Point mutations in an antibody Fv modelled against a bacterial DUF2283 domain-containing protein

The starting design was an antibody Fv that sat across the strands and adjoining loops of a bacterial DUF2283 domain-containing protein, on a largely acidic surface. All structures and effects on binding came from computational prediction, and none was measured.

Target sequence: MKIEYDKEADALYIQLKEVRVFDNIDIEDGVTIDVDEKGHIIGIEILDATKKLSRESLSNIIIENLPIEKVETVTI

Starting design: VH: QVQLVQSGAEVKKPGASVKVSCKASGYTFTDYFINWVRQAPGQGLEWMGDILTNGGDTQYDKKFQGRVTMTRDTSISTAYMELSRLRSDDTAVYYCARTNVWFGGSSGMDVWGQGTTVTVSS VL: DIQMTQSPSFLSASVGDRVTITCRASQGISKHLAWYQQKPEKAPKRLIYAASTLQSGVPSRFSGSGSGTEFTLTISSLQPEDFATYYCQQNGGSYATFGQGTKLEIK

Predicted structure:
């Protein structure tokens, strides 16, 4: 799972699977779910992320009870 | 600097093939699709297909299916487009352009090569 | 296939004018639309992505709007260097489709 932030677009992307996007589904203005050919979720896109979430939420991530084997981070 | 540098102009006869190269520099090559887009004289932009550089998976517009082959060599950060059985209406400028894989391709093509002129004439 | 239709195909305007170019998709593409500027004998340059996000280094007189099927590129005060052909491009599916282009000439 990769989490990427585009500072210029203020866009957050959560990549669940590294495959081609077949289609996308709008959940609300600026929030999109990417799906594969079978309709399974492969990514989540959030535009205007600092407005929709908050700068604090984007700067501070707490991960609890995930069976994590590897963590690679880019300095926040 | 992020850039895509294409091979030089080509003059071909009908029925021949052309192979255009696109060398990437200044970024992680495997984080991007490479698209191929052509433009006939006085005409608009026409998407031909793309290649996912990590793994080499390709997708072609049906107009070019069976005539186009897109490949890449990750060891030299270079993508290739080969078009076979050339016709006079394949005369165009051929561009490569990258698209970010991590945003599902939703950002479009942020960096373009300079273009390669292919002329097909008898 | 998603078809993209630009309007107008040709536009003539004076320096200082407000210019609007419209792009319509044959089906919903959310905000997955980019705008490109192409000058003669040059590669296209991305101006706007995600319908309304201005590419870094692009003048603030350029703006984009829209969602779903209808999108607009606006130049708020036309400059001499804005003479070019403009293309919209959808990337809401597994392939790309360009509009036919809008040639903008400065009077």
């Amino acid at each position: 799972m990769k989490i990427e932030y585009d500072k210029e677009a203020d866009a957050l992307y959560i990549q669940l699977k590294e495959v081609r996007v077949f289609d996308n589904i709008d959940i609300e203005d600026g929030v999109t779910i990417d799906v594969d050919e079978k309709g399974h979720i492969i990514g989540i896109e959030i535009l205007d992320a600092t407005k929709k979430l908050s700068r604090e939420s984007l700067s501070n991530i707490i991960i609890e009870n995930l069976p994590i084997e590897k963590v690679e981070t880019v300095t926040i | 600097q992020v850039q895509l540098v294409q091979s030089g102009a080509e003059v071909k006869k009908p029925g021949a093939s052309v192979k255009v190269s696109c060398k990437a520099s200044g970024y992680t090559f495997t984080d991007y699709f490479i698209n191929w887009v052509r433009q006939a004289p006085g005409q608009g932009l026409e998407w031909m297909g793309d290649i996912l550089t990590n793994g080499g998976d390709t997708q072609y517009d049906k107009k070019f299916q069976g005539r186009v082959t897109m490949t890449r060599d990750t060891s030299i950060s270079t993508a290739y487009m080969e078009l076979s059985r050339l016709r006079s209406d394949d005369t165009a400028v051929y561009y490569c352009a990258r698209t970010n894989v991590w945003f599902g391709g939703s950002s479009g093509m942020d960096v373009w090569g300079q273009g390669t002129t292919v002329t097909v004439s008898s | 296939d998603i078809q993209m239709t630009q309007s107008p195909s040709f536009l003539s305007a004076s320096v200082g004018d407000r210019v609007t170019i419209t792009c319509r998709a044959s089906q919903g593409i959310s905000k997955h639309l980019a705008w490109y500027q192409q000058k003669p004998e040059k590669a296209p340059k991305r101006l706007i992505y995600a319908a309304s996000t201005l590419q870094s280094g692009v003048p603030s007189r350029f703006s984009g709007s829209g969602s779903g099927t209808e999108f607009t590129l606006t130049i708020s005060s036309l400059q001499p260097e804005d003479f070019a052909t403009y293309y919209c491009q959808q990337n809401g599916g597994s392939y790309a489709t360009f509009g036919q282009g809008t040639k903008l000439e400065i009077k």

Binder residues are marked HC (heavy chain) or LC (light chain) and numbered sequentially along each chain, without an antibody numbering scheme. Unmarked residues belong to the target.

In CDR-H3, HC W102 lay against K2, E4 and Q15, HC F103 covered E4, D6, A11 and Y13, and HC S106 hydrogen-bonded to E45. HC D50 and HC D57 formed salt bridges with R20 in a target loop. The light chain added hydrogen bonds to D6, N24, D26 and E45. Each mutant was made from, and compared with, the best design so far, termed the incumbent.

(1) Mutation of F to Y at HC position 103, in CDR-H3, left predicted affinity about the same, and the starting design was kept. Tyrosine preserves the aromatic ring and adds a hydroxyl. The mutant could not be placed reliably, so whether it preserved the contacts of phenylalanine was unclear.

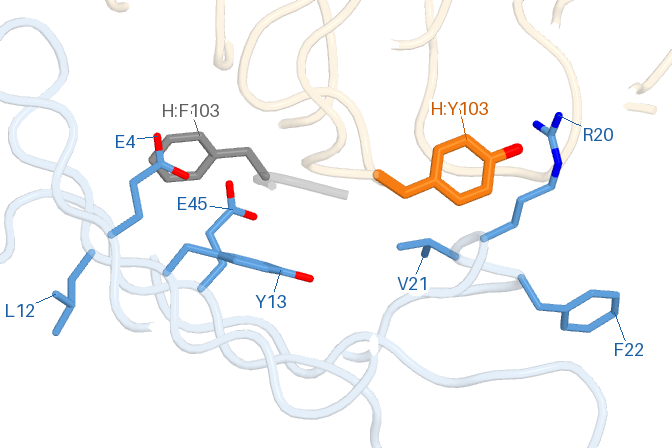
F to Y at HC position 103, laid onto the earlier design's pose near E4, L12 and Y13, with the old side chain gray, the new one orange and target residues blue. Throughout, dashed lines are the polar contacts of just the one model drawn; the text counts only contacts that most of the models share.

(2) With W to R at HC position 102, predicted affinity rose sharply, and this mutant became the incumbent. Arginine still lay against K2, E4 and Q15, but also reached Y13, formed a salt bridge with E4 and hydrogen-bonded to Q15. Nearby, HC D31 paired with K2, HC N100 bonded to E4 and HC F103 reached L12, while HC F33 left R20. A long side chain with a charged, hydrogen-donating tip apparently suited these polar strands enough to outweigh the like charge of K2.

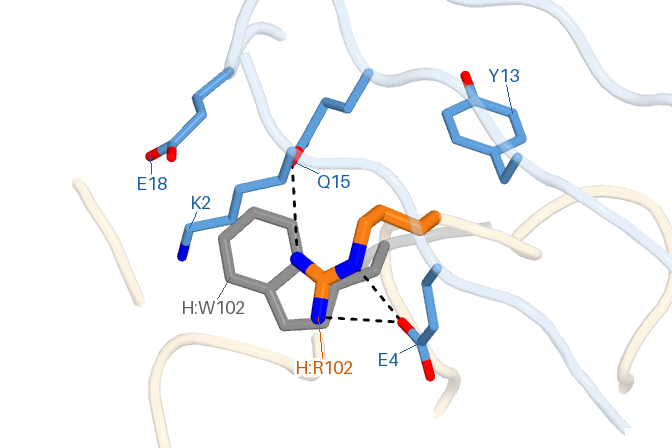
W to R at HC position 102, with K2, E4, Y13 and Q15.

(3) Changing G to K at LC position 92, in CDR-L3, was predicted to be damaging. Glycine had bonded to N24 through its backbone, whereas lysine bonded to the backbone of N24 and formed a salt bridge with D23. However, LC H32 lost T32 and E45, and HC R102 lost its hydrogen bond to Q15. These losses may have outweighed the new charge pair.

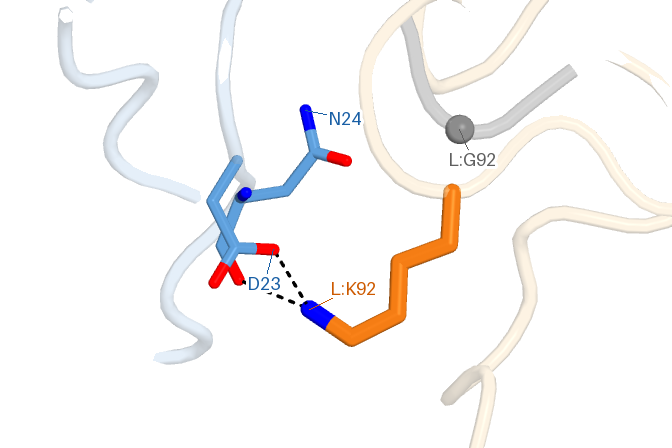
G to K at LC position 92, with D23 and N24.

(4) Predicted affinity fell steeply when L to F at HC position 52 was combined with F to G at HC position 103. The leucine, in CDR-H2, had rested on R20, and the phenylalanine on E4, D6, A11, L12 and Y13. No dependable pose emerged. Removal of the CDR-H3 ring was a plausible cause, although neither mutation was tested alone.

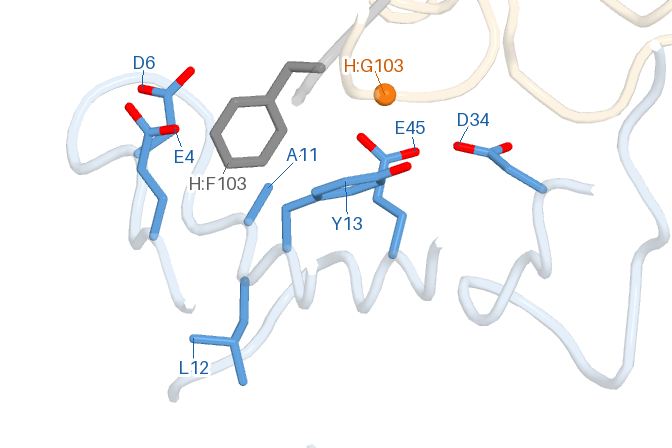
F to G at HC position 103, with E4, D6, A11, L12 and Y13.

(5) Mutation of G to D at HC position 55, in CDR-H2, was predicted to be severely damaging. Neither residue touched the target consistently. Elsewhere, hydrogen bonds from HC R102 to Q15 and from LC S56 to E8 disappeared, and LC H32 settled against N24. These indirect changes did not readily explain so large an effect.

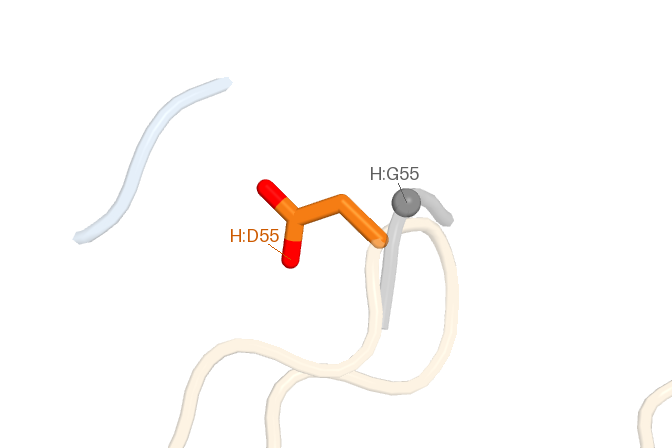
G to D at HC position 55, with no target residue near enough to be drawn.

(6) F to N at HC position 103 produced a large fall in predicted affinity. The mutant's pose was too uncertain to assign contacts. Since tyrosine had been tolerated here, the patch around A11, L12 and Y13 probably needed a broad aromatic surface that a small amide could not supply.

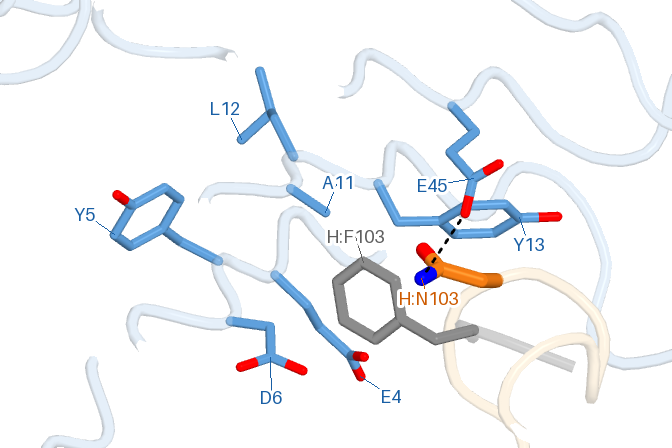
F to N at HC position 103, with E4, D6, A11, L12 and Y13.

(7) Together, L to W at HC position 52 and Y to N at LC position 49 were predicted to be highly damaging. Tryptophan extended the contact with R20 to E18 and V19. The framework tyrosine had hydrogen-bonded to D6 and E8 and rested on A9, whereas asparagine only grazed A9. The salt bridge from HC D31 to K2 was among further losses. Shortening the tyrosine may have loosened this edge of the interface, but the two effects could not be separated.

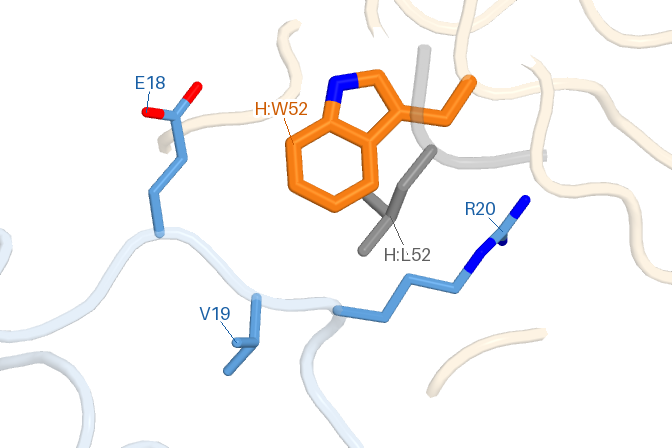
L to W at HC position 52, with E18, V19 and R20.

(8) For V to M at HC position 101 with R to S at HC position 102, predicted affinity fell. Methionine lay against E18, where valine had only brushed Q15. Serine hydrogen-bonded to E4 but lacked the salt bridge and broad packing of arginine, and HC D31, HC N100 and HC S106 lost their polar contacts. The added packing seemingly did not make up for this thinner network.

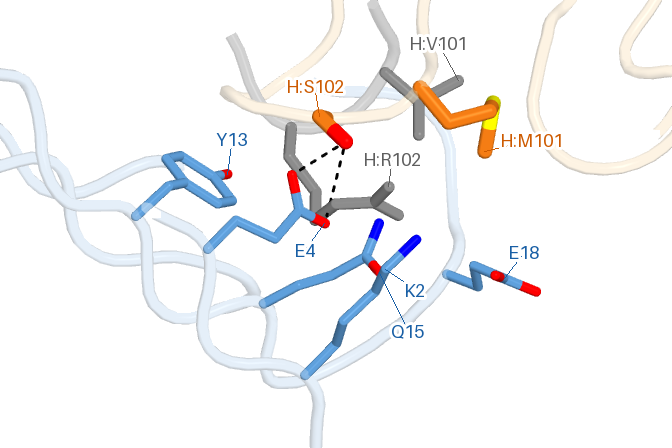
V to M at HC position 101 and R to S at HC position 102, with K2, E4, Y13, Q15 and E18.

(9) The pairing of H to R at LC position 32 with N to R at LC position 91 was predicted to be advantageous, and both were carried forward. In CDR-L1, histidine had contacted T32 and E45, while LC R32 hydrogen-bonded to N24 and T32 and formed a salt bridge with D26. In CDR-L3, asparagine had made no stable contact, and LC R91 merely brought a like charge near R20. The contacts suggested LC R32 as the source of the gain, although no mutant isolated it.

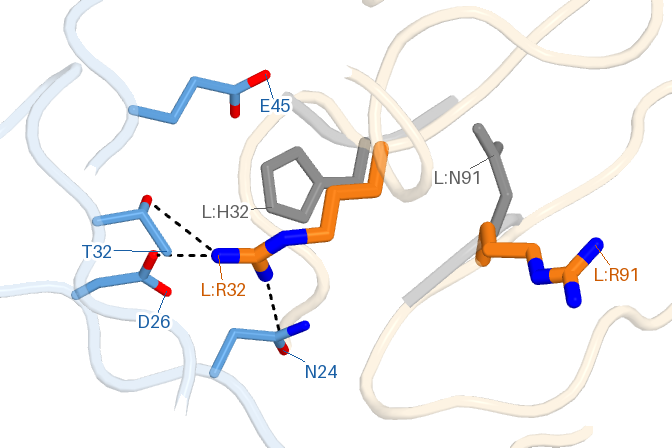
H to R at LC position 32 and N to R at LC position 91, with N24, D26, T32 and E45.

(10) S to H at LC position 56, in CDR-L2, was predicted to be tolerated, and the incumbent stood. A backbone hydrogen bond to E8 gave way to a glancing contact, and HC R102 lost its packing against E4. Neither interaction appeared decisive.

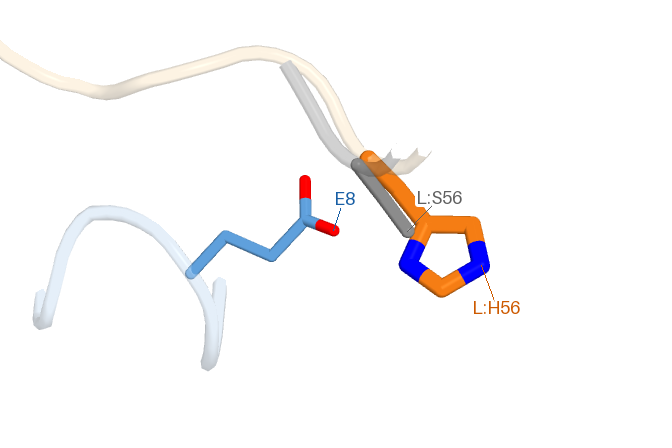
S to H at LC position 56, with E8.

(11) Predicted affinity fell on mutation of R to L at HC position 102. Leucine still lay against K2, E4, Y13 and Q15, but could form neither the salt bridge to E4 nor the hydrogen bond to Q15. This implied that the polar tip of arginine contributed something beyond packing.

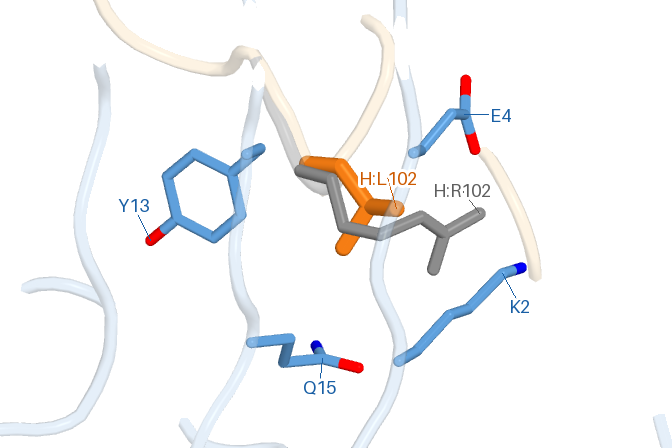
R to L at HC position 102, with K2, E4, Y13 and Q15.

(12) A mutant carrying R to H at HC position 102 and G to K at LC position 93 showed a fall in predicted affinity. Histidine kept the packing and hydrogen-bonded to E4 and Q15, but made no salt bridge. Lysine paired with D23 in place of glycine's backbone bond to N24. Meanwhile, LC R32 shifted its polar contacts from N24 and D26 to D34 and E45, and HC D31 lost K2. Either mutation could have been responsible.

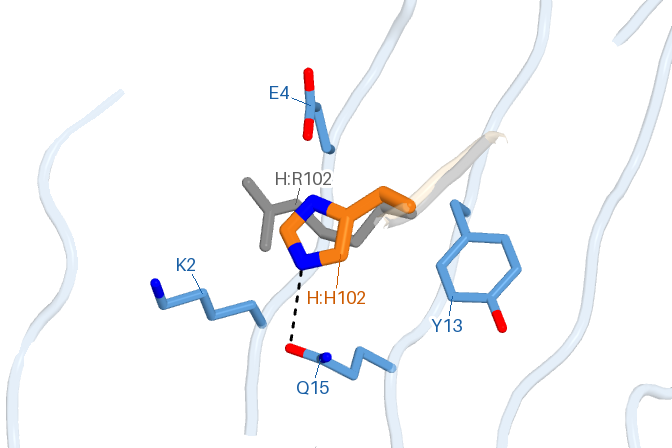
R to H at HC position 102, with K2, E4, Y13 and Q15.

(13) Changing L to K at HC position 52 was predicted to be strongly damaging. Leucine had rested on V19 in this incumbent, while lysine formed a salt bridge with E18 instead. LC R32 again moved from N24 and D26 to D34 and E45. A charge pair on this loop may have been a poor substitute for hydrophobic contact, though the light-chain shift could also have mattered.

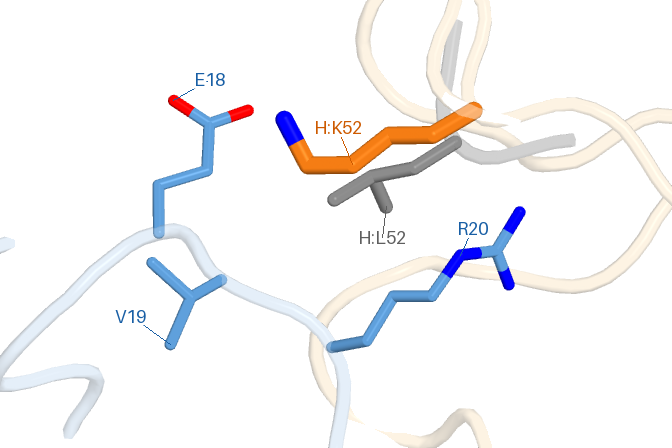
L to K at HC position 52, with E18, V19 and R20.

(14) When G to K at LC position 92 was tried on the current incumbent, predicted affinity rose, and the mutation was retained. Glycine had only skimmed N24, and lysine again paired with D23, this time with no losses elsewhere. The backgrounds of mutants 3 and 14 differed only at LC positions 32 and 91, so one or both arginines presumably allowed the lysine to be accommodated.

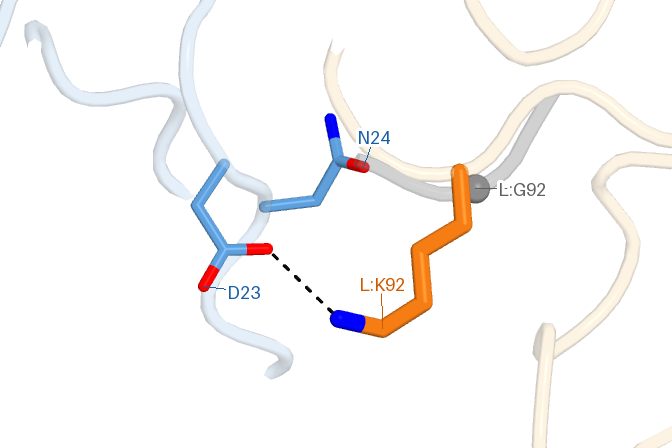
G to K at LC position 92, with D23 and N24.

(15) Repeating G to D at HC position 55 left predicted affinity essentially unchanged, and glycine was kept. Aspartate came marginally into contact with E18, and LC R32 lost its hydrogen bond to N24. The contacts did not explain the contrast with mutant 5.

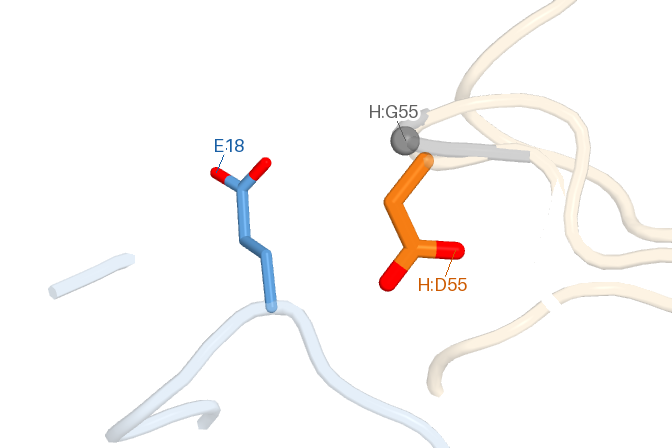
G to D at HC position 55, with E18.

(16) N to S at HC position 54, in CDR-H2, was predicted to be tolerated but did not displace the incumbent. Asparagine had hydrogen-bonded to E18, which the shorter serine scarcely reached, and HC D57 gained packing against R20. The bond to E18 therefore seemed dispensable.

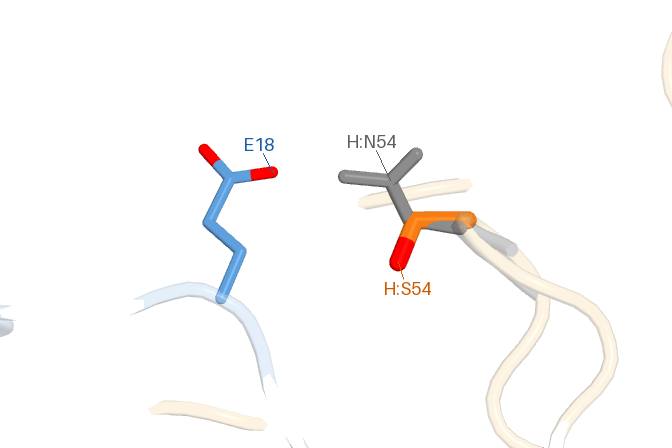
N to S at HC position 54, with E18.

The best design overall was mutant 14, which carried W to R at HC position 102, H to R at LC position 32, N to R at LC position 91 and G to K at LC position 92. Its predicted affinity was far above that of the start, and its interface was modelled with confidence.

Final design: VH: QVQLVQSGAEVKKPGASVKVSCKASGYTFTDYFINWVRQAPGQGLEWMGDILTNGGDTQYDKKFQGRVTMTRDTSISTAYMELSRLRSDDTAVYYCARTNVRFGGSSGMDVWGQGTTVTVSS VL: DIQMTQSPSFLSASVGDRVTITCRASQGISKRLAWYQQKPEKAPKRLIYAASTLQSGVPSRFSGSGSGTEFTLTISSLQPEDFATYYCQQRKGSYATFGQGTKLEIK

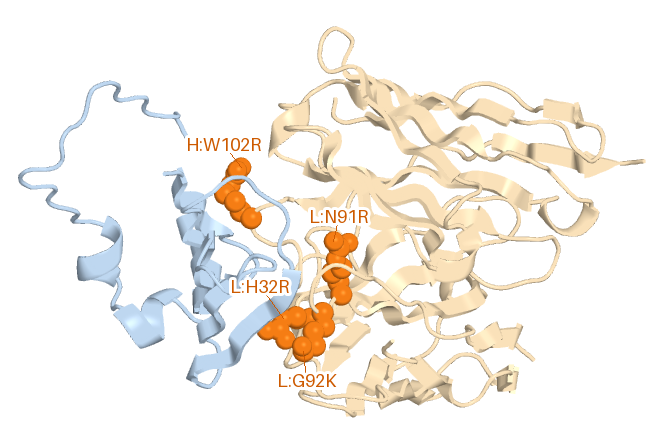
The whole final complex, with the target pale blue, the binder pale orange and side chains that differ from the start as orange spheres.

Overall, the predictions favored an aromatic anchor accompanied by long, positive side chains directed at the target's acidic strands. HC position 103 called for a ring, F or Y, with F lying over A11, L12 and Y13. HC position 102 did best with arginine, which combined packing with bonds to E4 and Q15. In the light chain, the favored arrangement placed LC R32 at N24 and D26, alongside LC R91, and only in that setting did LC K92 improve the design by reaching D23. The preferred designs also kept HC L52 against the loop at V19 and R20, LC Y49 against D6 and E8, and HC aspartates opposite K2 and R20.

The predictions argued against small residues at HC position 103, replacement of HC R102, and lysine at HC position 52. Aromatics at HC position 52 and asparagine at LC position 49 fared badly too, though only double mutants tested them, and aspartate at HC position 55 was neutral at best. A new salt bridge was not enough by itself, and tended to be favored only when the surrounding polar contacts survived.